The target, a four helix bundle protein from the Microgenomates group: MVKTYKRVITFTDFEVYQRLYKLTLGIHKEILPKLPKAEQYSLKDQLSRSSKSPCALIAEAYARRTSSKEWRKYIREAIGECNESIVHVSLIRDLYSDKVDTNLCNRYIEEYNIAGKQLFRLGESWK

The starting binder, a nanobody (VHH): EVQLLESGGGLVQPGGSLRLSCAASGRLYDGARMGWFRQAPGKGREFVATIKLRSGKTYYGDSVKGRFTISRDNSKNTAYLQMNSLRAEDTAVYYCAAIDLYLNSEGKWVAKIYWGQGTQVTVSS

This is the structural model for those sequences.
């Protein structure tokens, strides 16, 4: 059995934060640029906002961490934005499979599922 | 299984109005939303509007914002699209969509998208 120790000093040290940050970058580098210009103010805007939000909500939860009610509230909101991103990536996969690789979309959906589970555990760890 | 029953399409003059309805049979989870996409001849599907069923929060495509209004009646499991100030470019087949987001037996969030058969809207003088 291998024992690993890592000190969490601030919210950027959470594994789920780092996962979501990479997801935000990947969405903006690999998905959004492939969508047609007609989607600029609809699906592009919706996914851009939902993919950026979880990191900001984790930072907000951390700032309010002395209140377990506020901590859980902002973590639950971050989970909600992960689920919003799953919906938007699923729509893009189904509507624009000729422009965006469906395997790539499915990988992002899986990553948001992992992040959602990590956020749930993180939210429940605060007492 | 969710089935969608669409109604309300037809032929209308420019400047006129139509109201589309979409009733879902079967169970949708709390995170579900309903809405419309449209497809004009020779074009891909375009997002029109969605509404979150529990909260009532709405989202609109830029081309319809201010002219179309989406609403829902949860007692009838039905969404409505009120289309005002119709233009020739609104001519399309309108597809109702129900987007169900739920936790499956493996503990993973899944988005399941149900599509209606489509309803023709024609705006012509």
């Amino acid at each position: 059995m291998v024992k690993t120790y890592k000190r969490v000093i601030t919210f950027t040290d959470f594994e789920v934060y780092q996962r979501l940050y990479k997801l935000t970058l990947g969405i903006h580098k690999e998905i959004l640029p492939k969508l047609p210009k007609a989607e600029q103010y609809s699906l592009k805007d919706q996914l851009s906002r939902s993919s950026k939000s979880p990191c900001a909500l984790i930072a907000e939860a951390y700032a309010r961490r002395t209140s377990s009610k506020e901590w859980r509230k902002y973590i639950r909101e971050a989970i909600g934005e992960c689920n919003e991103s799953i919906v938007h990536v699923s729509l893009i996969r189904d509507l624009y499979s000729d422009k965006v690789d469906t395997n790539l979309c499915n990988r992002y959906i899986e990553e948001y599922n992992i992040a959602g589970k990590q956020l749930f555990r993180l939210g429940e760890s605060w007492k | 299984e969710v089935q969608l029953l669409e109604s309300g399409g037809g032929l209308v003059q420019p400047g006129g109005s139509l109201r589309l309805s979409c009733a879902a049979s079967g169970r949708l989870y709390d995170g579900a939303r309903m809405g419309w996409f449209r497809q004009a001849p020779g074009k891909g599907r375009e997002f029109v509007a969605t509404i979150k069923l529990r909260s009532g929060k709405t989202y609109y495509g830029d081309s319809v914002k201010g002219r179309f209004t989406i609403s829902r009646d949860n007692s009838k499991n039905t969404a409505y699209l009120q289309m005002n100030s119709l233009r020739a470019e609104d001519t399309a087949v309108y597809y109702c969509a129900a987007i169900d987001l739920y936790l499956n037996s493996e503990g993973k969030w899944v988005a399941k998208i149900y599509w209606g058969q489509g309803t023709q809207v024609t705006v012509s003088s």

Residues are numbered sequentially along each chain, not by an antibody scheme. All structures, and all judgments of whether a mutation helped, harmed or preserved binding, were computed rather than measured.

The site was mostly helical and centred on the target's hydrophobic Val87, Leu91 and Leu95. The binder covered them with Ile99, Leu101, Ala111 and Ile113 of its CDR3 loop and Phe37, Arg45 and Trp115 of its framework. Salt bridges joined binder Arg33 (CDR1) and Lys52 (CDR2) to target Glu84, and binder Lys108 (CDR3) to target Glu110.

## Design 1: L101E

Provided L101E was present, the binder's hold on the target was predicted to loosen greatly. Binder Leu101 had rested against target Asn83 and Val87, and with glutamate there the complex could not be modelled reliably. Burying a charge beside valine was probably costly. The starting design was kept.

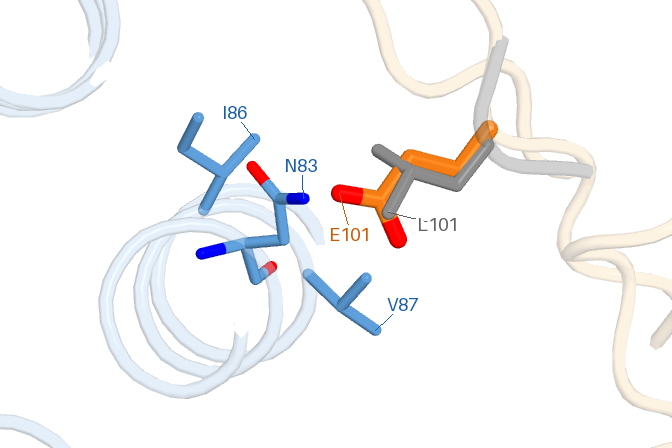
L101E near target Asn83, Ile86 and Val87, with the old side chain in gray, the new one in orange and target residues in blue. Throughout, dashed lines are the polar contacts of just the one model drawn; the discussion ignores those that don't recur across predictions.

## Design 2: I99L/I113F

Here I99L/I113F sharply lowered predicted binding. Binder Ile99 had met target Val87 and Leu91, and binder Ile113 had met target Ser90 and Leu91. No dependable binding mode emerged for the variant. Both replacements were hydrophobic, which suggested a problem of shape, though neither could be blamed individually. Both were discarded.

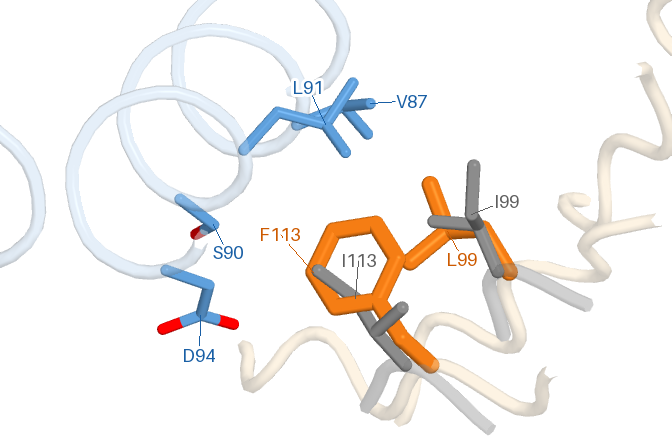
I99L/I113F with target Val87, Ser90, Leu91 and Asp94.

## Design 3: K52F/I99S

The binder with K52F/I99S was a far weaker predicted hit than the starting design, which remained the best design so far. Phenylalanine could not reproduce the salt bridge from binder Lys52 to target Glu84, and serine offered little of isoleucine's nonpolar surface to target Val87 and Leu91. Either loss might explain why the binder could no longer be placed with confidence.

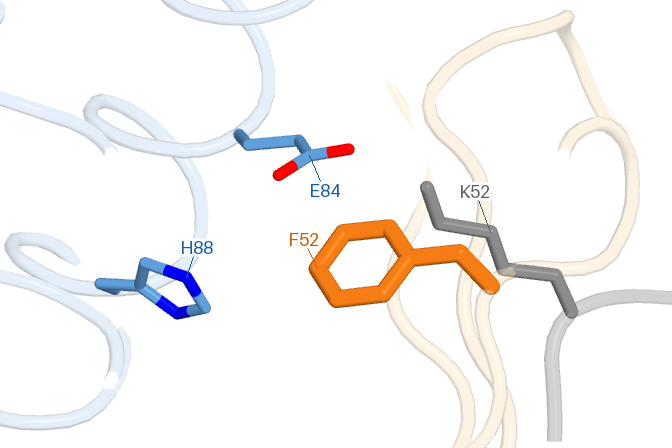
K52F beside target Glu84 and His88.

## Design 4: K108W

The K108W variant was predicted to bind more strongly. Where lysine had formed a salt bridge with target Glu110, tryptophan lay against target Glu110, Asn113 and Ile114. The neighbouring binder Gly107 also gained a backbone hydrogen bond to target Lys117. Spreading a broad ring over the helix apparently outweighed the lost charge pair, and this became the best design so far.

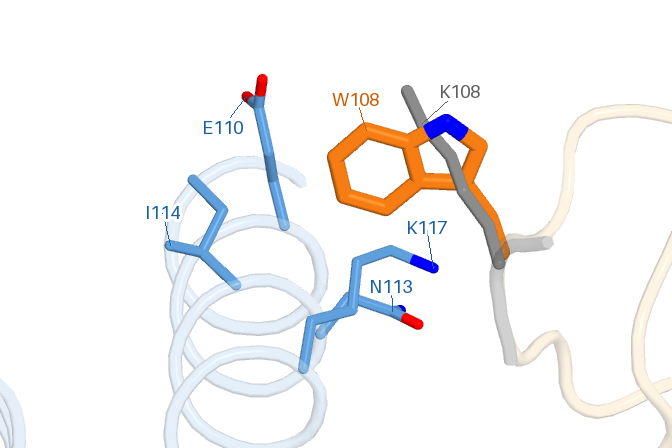
K108W with target Glu110, Asn113, Ile114 and Lys117.

## Design 5: Y59W/W108L

Should Y59W/W108L be made, the prediction ran, recognition of the target would deteriorate. In CDR2, binder Trp59 met target Gln46 just as tyrosine had. Binder Leu108, however, reached only target Asn113, giving up Glu110 and Ile114. That reduced coverage was a plausible cause, although the mutations were not separated. Design 4 was retained.

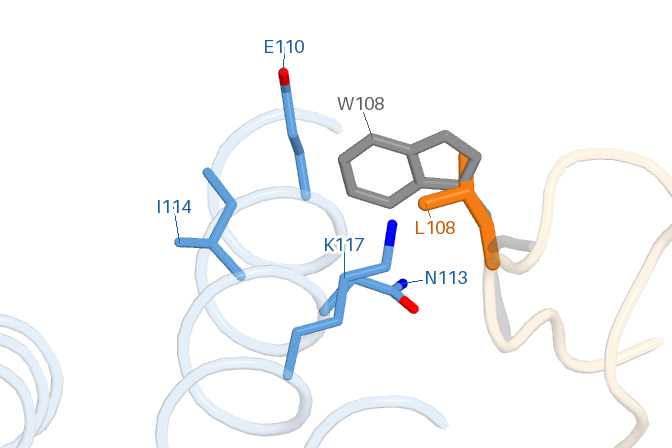
W108L with target Glu110, Asn113, Ile114 and Lys117.

## Design 6: Y59F

The binder was next modified through Y59F, and its predicted affinity held about steady. Phenylalanine leaned on target Gln46 as tyrosine had, suggesting that the hydroxyl group contributed little. The mutation was not carried forward.

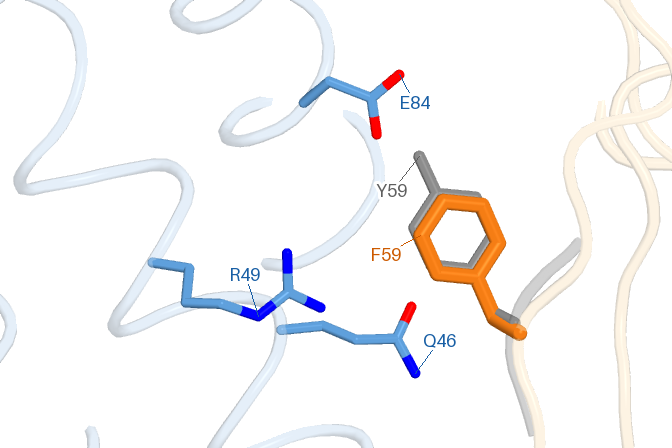
Y59F near target Gln46, Arg49 and Glu84.

## Design 7: Y59F/A111I

With Y59F/A111I present, the binder's hold was expected to loosen severely. Binder Ala111 had sat against target Val87, and the variant yielded no trustworthy arrangement of the two proteins. Because Y59F alone had been neutral, the evidence pointed to A111I, whose larger side chain may not have fitted so close to the helix. Design 4 stayed in place.

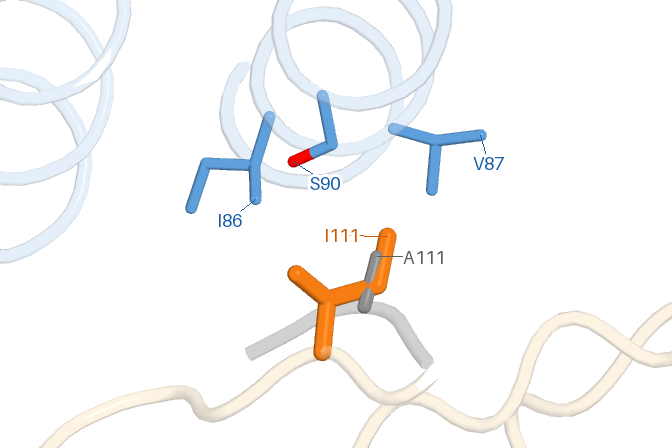
A111I beside target Ile86, Val87 and Ser90.

## Design 8: L101S/I113V

Here L101S/I113V lowered computed binding by a large margin. Binder Ser101 only grazed target Val87, whereas leucine had covered both Asn83 and Val87. Binder Val113 kept its contact with target Leu91 but no longer reached Asp94. Elsewhere, binder Phe37 parted from target Leu91, and binder Gly107 lost its hydrogen bond to target Lys117. The smaller side chains seemed to unsettle the wider interface, and neither was kept.

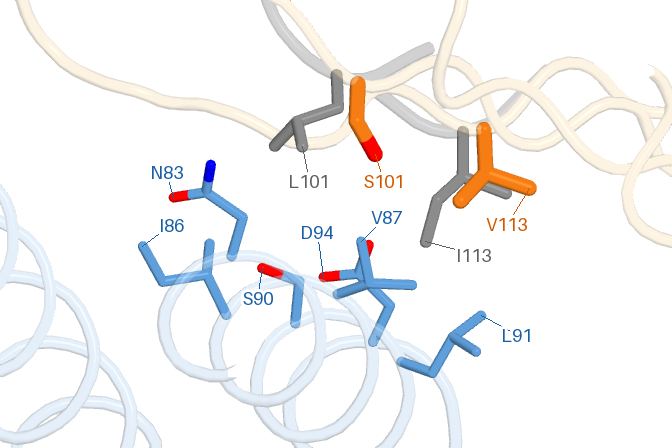
L101S/I113V with target Asn83, Ile86, Val87, Ser90, Leu91 and Asp94.

## Design 9: I99S/I113E

The binder with I99S/I113E was a weaker predicted hit than the best design so far. Both isoleucines had contacted target Leu91, and binder Ile113 had also reached target Asp94. The variant settled into a different pose, with binder Ser99 hydrogen bonded to target Asp101 and binder Glu113 lacking a consistent partner. Polar residues presumably could not anchor the original pose on a hydrophobic surface. The pair was dropped.

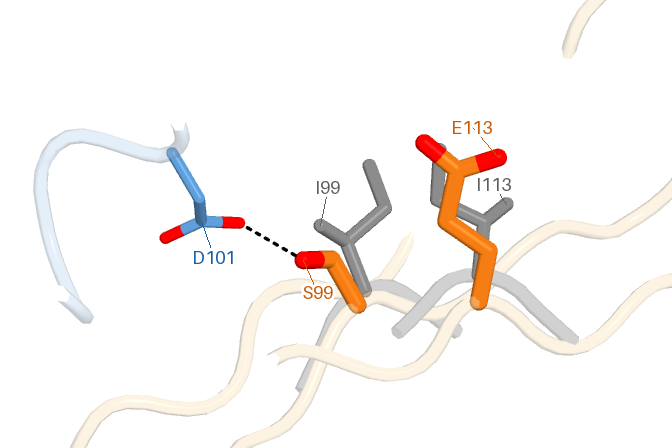
I99S/I113E with target Asp101, the old binder superimposed on the new pose.

## Design 10: I99M

The I99M variant was predicted to bind much less strongly. Binder Ile99 had pressed against target Leu91, but methionine merely brushed Val87 and Leu91, and binder Arg33 lost its contact with target Val87. This single mutation suggested that hydrophobicity was not enough, and that a compact, branched side chain fitted better than a long, flexible one. Isoleucine was retained.

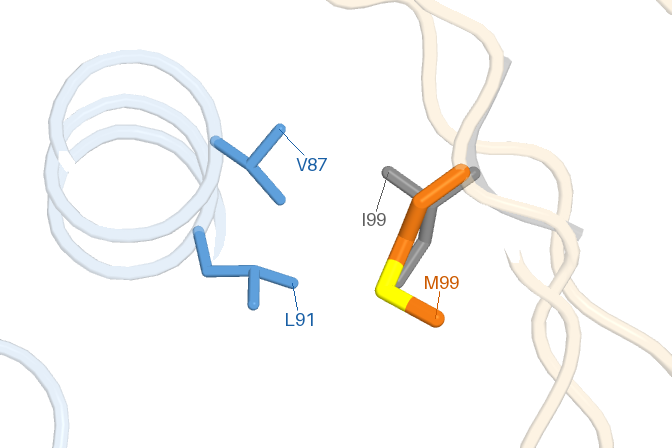
I99M beside target Val87 and Leu91.

## Design 11: R33I/W108Q

Were R33I/W108Q made, recognition of the target was expected to deteriorate. Binder position 33 lost its salt bridge to target Glu84 and most of its contact with Val87. Binder Gln108 met only target Asn113, as leucine had in design 5, and binder Leu101 came away from target Val87. Both lost charge pairing and lost packing could have contributed. Design 4 remained the best design so far.

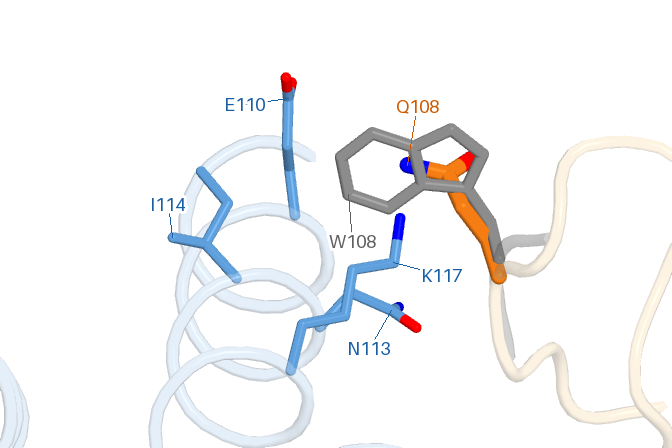
W108Q with target Glu110, Asn113, Ile114 and Lys117.

## Design 12: R33L/I99V

When the binder was modified through R33L/I99V, its modelled affinity fell. Binder Leu33 could not pair with target Glu84 and scarcely reached Val87. Binder Val99 contacted target Val87 as well as Leu91, but binder Phe37 lost touch with target Leu91. The missing salt bridge, shared with design 11, was a reasonable but unproven explanation. Neither mutation was adopted.

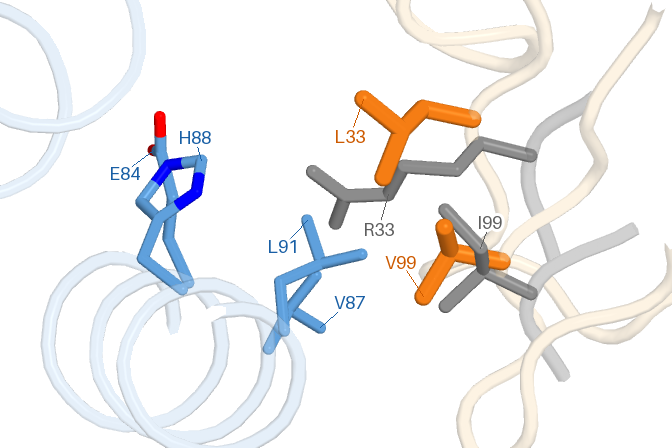
R33L/I99V with target Glu84, Val87, His88 and Leu91.

## Design 13: G31R/A111V

Provided G31R/A111V was present, the binder's hold was predicted to tighten. In CDR1, binder Arg31 made a glancing contact with target Asn83, where glycine had had no lasting partner. Binder Val111 reached target Ile86 and Ser90 in addition to the Val87 that alanine had met. Fuller packing was a tempting explanation, but contacts alone could not divide the credit. Both mutations joined K108W in the best design so far.

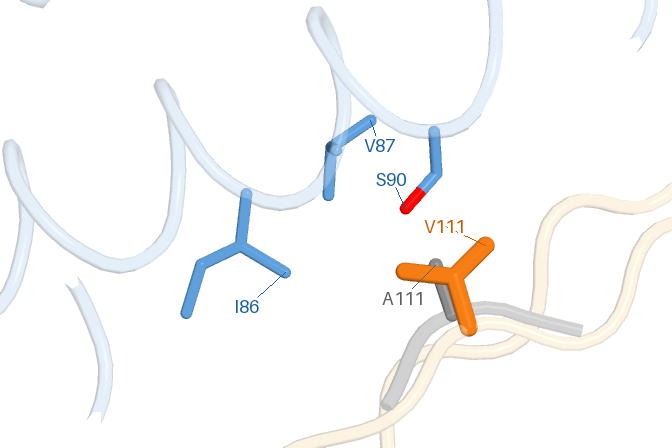
A111V beside target Ile86, Val87 and Ser90.

## Design 14: Y59L/G107F

Here Y59L/G107F greatly lowered predicted binding. Binder Leu59 settled against target Gln46, where tyrosine had only skimmed Gln46 and Arg49, while binder Phe47 lost its own contact with target Gln46. Binder Phe107 hardly reached target Lys117 and lacked the backbone hydrogen bond that glycine had made to it. Glycine may permit a loop shape needed for that bond, although G107F was not tested alone. Design 13 was kept.

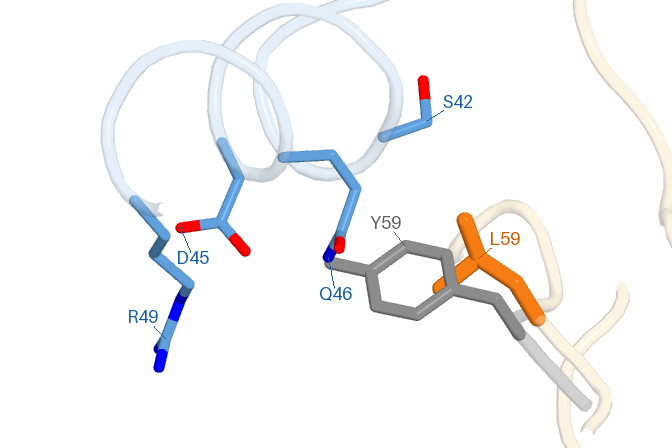
Y59L near target Ser42, Asp45, Gln46 and Arg49.

## Design 15: Y29H/Y59T

The binder with Y29H/Y59T was a stronger predicted hit than the best design so far. Binder position 29, in CDR1, had no persistent target contact before or after, and binder Thr59 gave up tyrosine's faint contacts with target Gln46 and Arg49. The contacts did not explain the gain. Both mutations were carried forward.

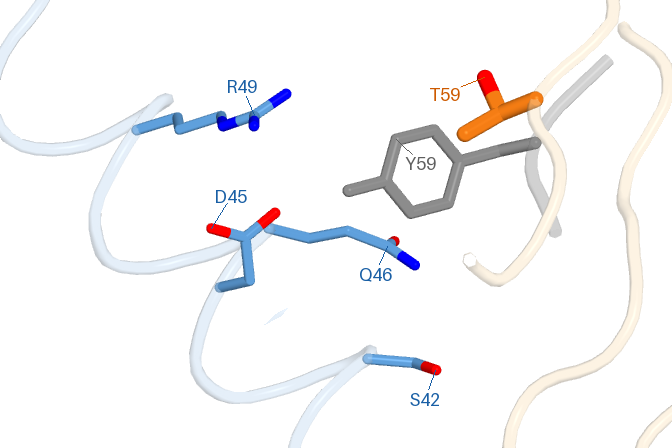
Y59T near target Ser42, Asp45, Gln46 and Arg49.

## Design 16: V111A

The V111A variant was predicted to bind about as strongly as design 15, which was retained. Alanine kept the contact with target Val87 but lost Ile86 and Ser90. In possible compensation, binder Ile99 gained contact with target Val87, and binder Ile113 with target Ser90. Valine thus appeared dispensable in this background, a caution against crediting it alone for design 13.

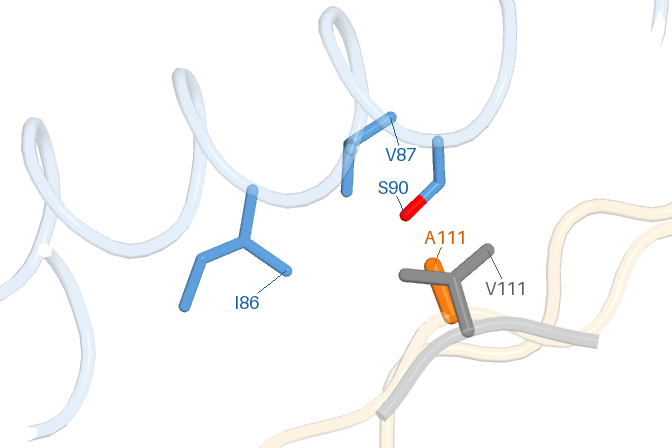
V111A beside target Ile86, Val87 and Ser90.

## The final design and what the target wants

The best design overall was design 15, which carried Y29H/G31R/Y59T/K108W/A111V. It was predicted to bind far better than the starting design, with a confidently modelled interface.

Final sequence: EVQLLESGGGLVQPGGSLRLSCAASGRLHDRARMGWFRQAPGKGREFVATIKLRSGKTTYGDSVKGRFTISRDNSKNTAYLQMNSLRAEDTAVYYCAAIDLYLNSEGWWVVKIYWGQGTQVTVSS

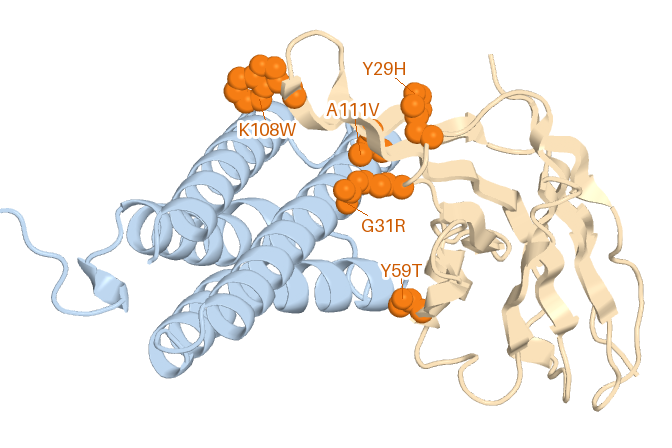
The whole final complex, with the target in pale blue, the binder in pale orange and the side chains that differ from the start as orange spheres.

The predictions favored a closely fitted hydrophobic surface over target Val87, Leu91 and Leu95. Binder Ile99, Leu101 and Ile113 supplied it, together with framework Phe37, Arg45 and Trp115, which were never varied. Binder position 111 suited a small nonpolar residue, either alanine or valine.

Around this core, the clearest gain came from tryptophan at binder position 108, lying across target Glu110, Asn113, Ile114 and Lys117. The favored designs also kept binder Gly107 hydrogen bonded to target Lys117, and the positive binder Arg33 and Lys52 paired with target Glu84, although these binder residues were only ever mutated alongside others. Binder His29, Arg31 and Thr59 arrived in successful pairs, with their individual roles unresolved.

The predictions argued most directly against glutamate at binder position 101, methionine at 99 and isoleucine at 111. With less certainty, they disfavored other polar or reshaped side chains at 99, 101 and 113, leucine or glutamine at 108, bulk at 107, and removal of the positive charges facing target Glu84.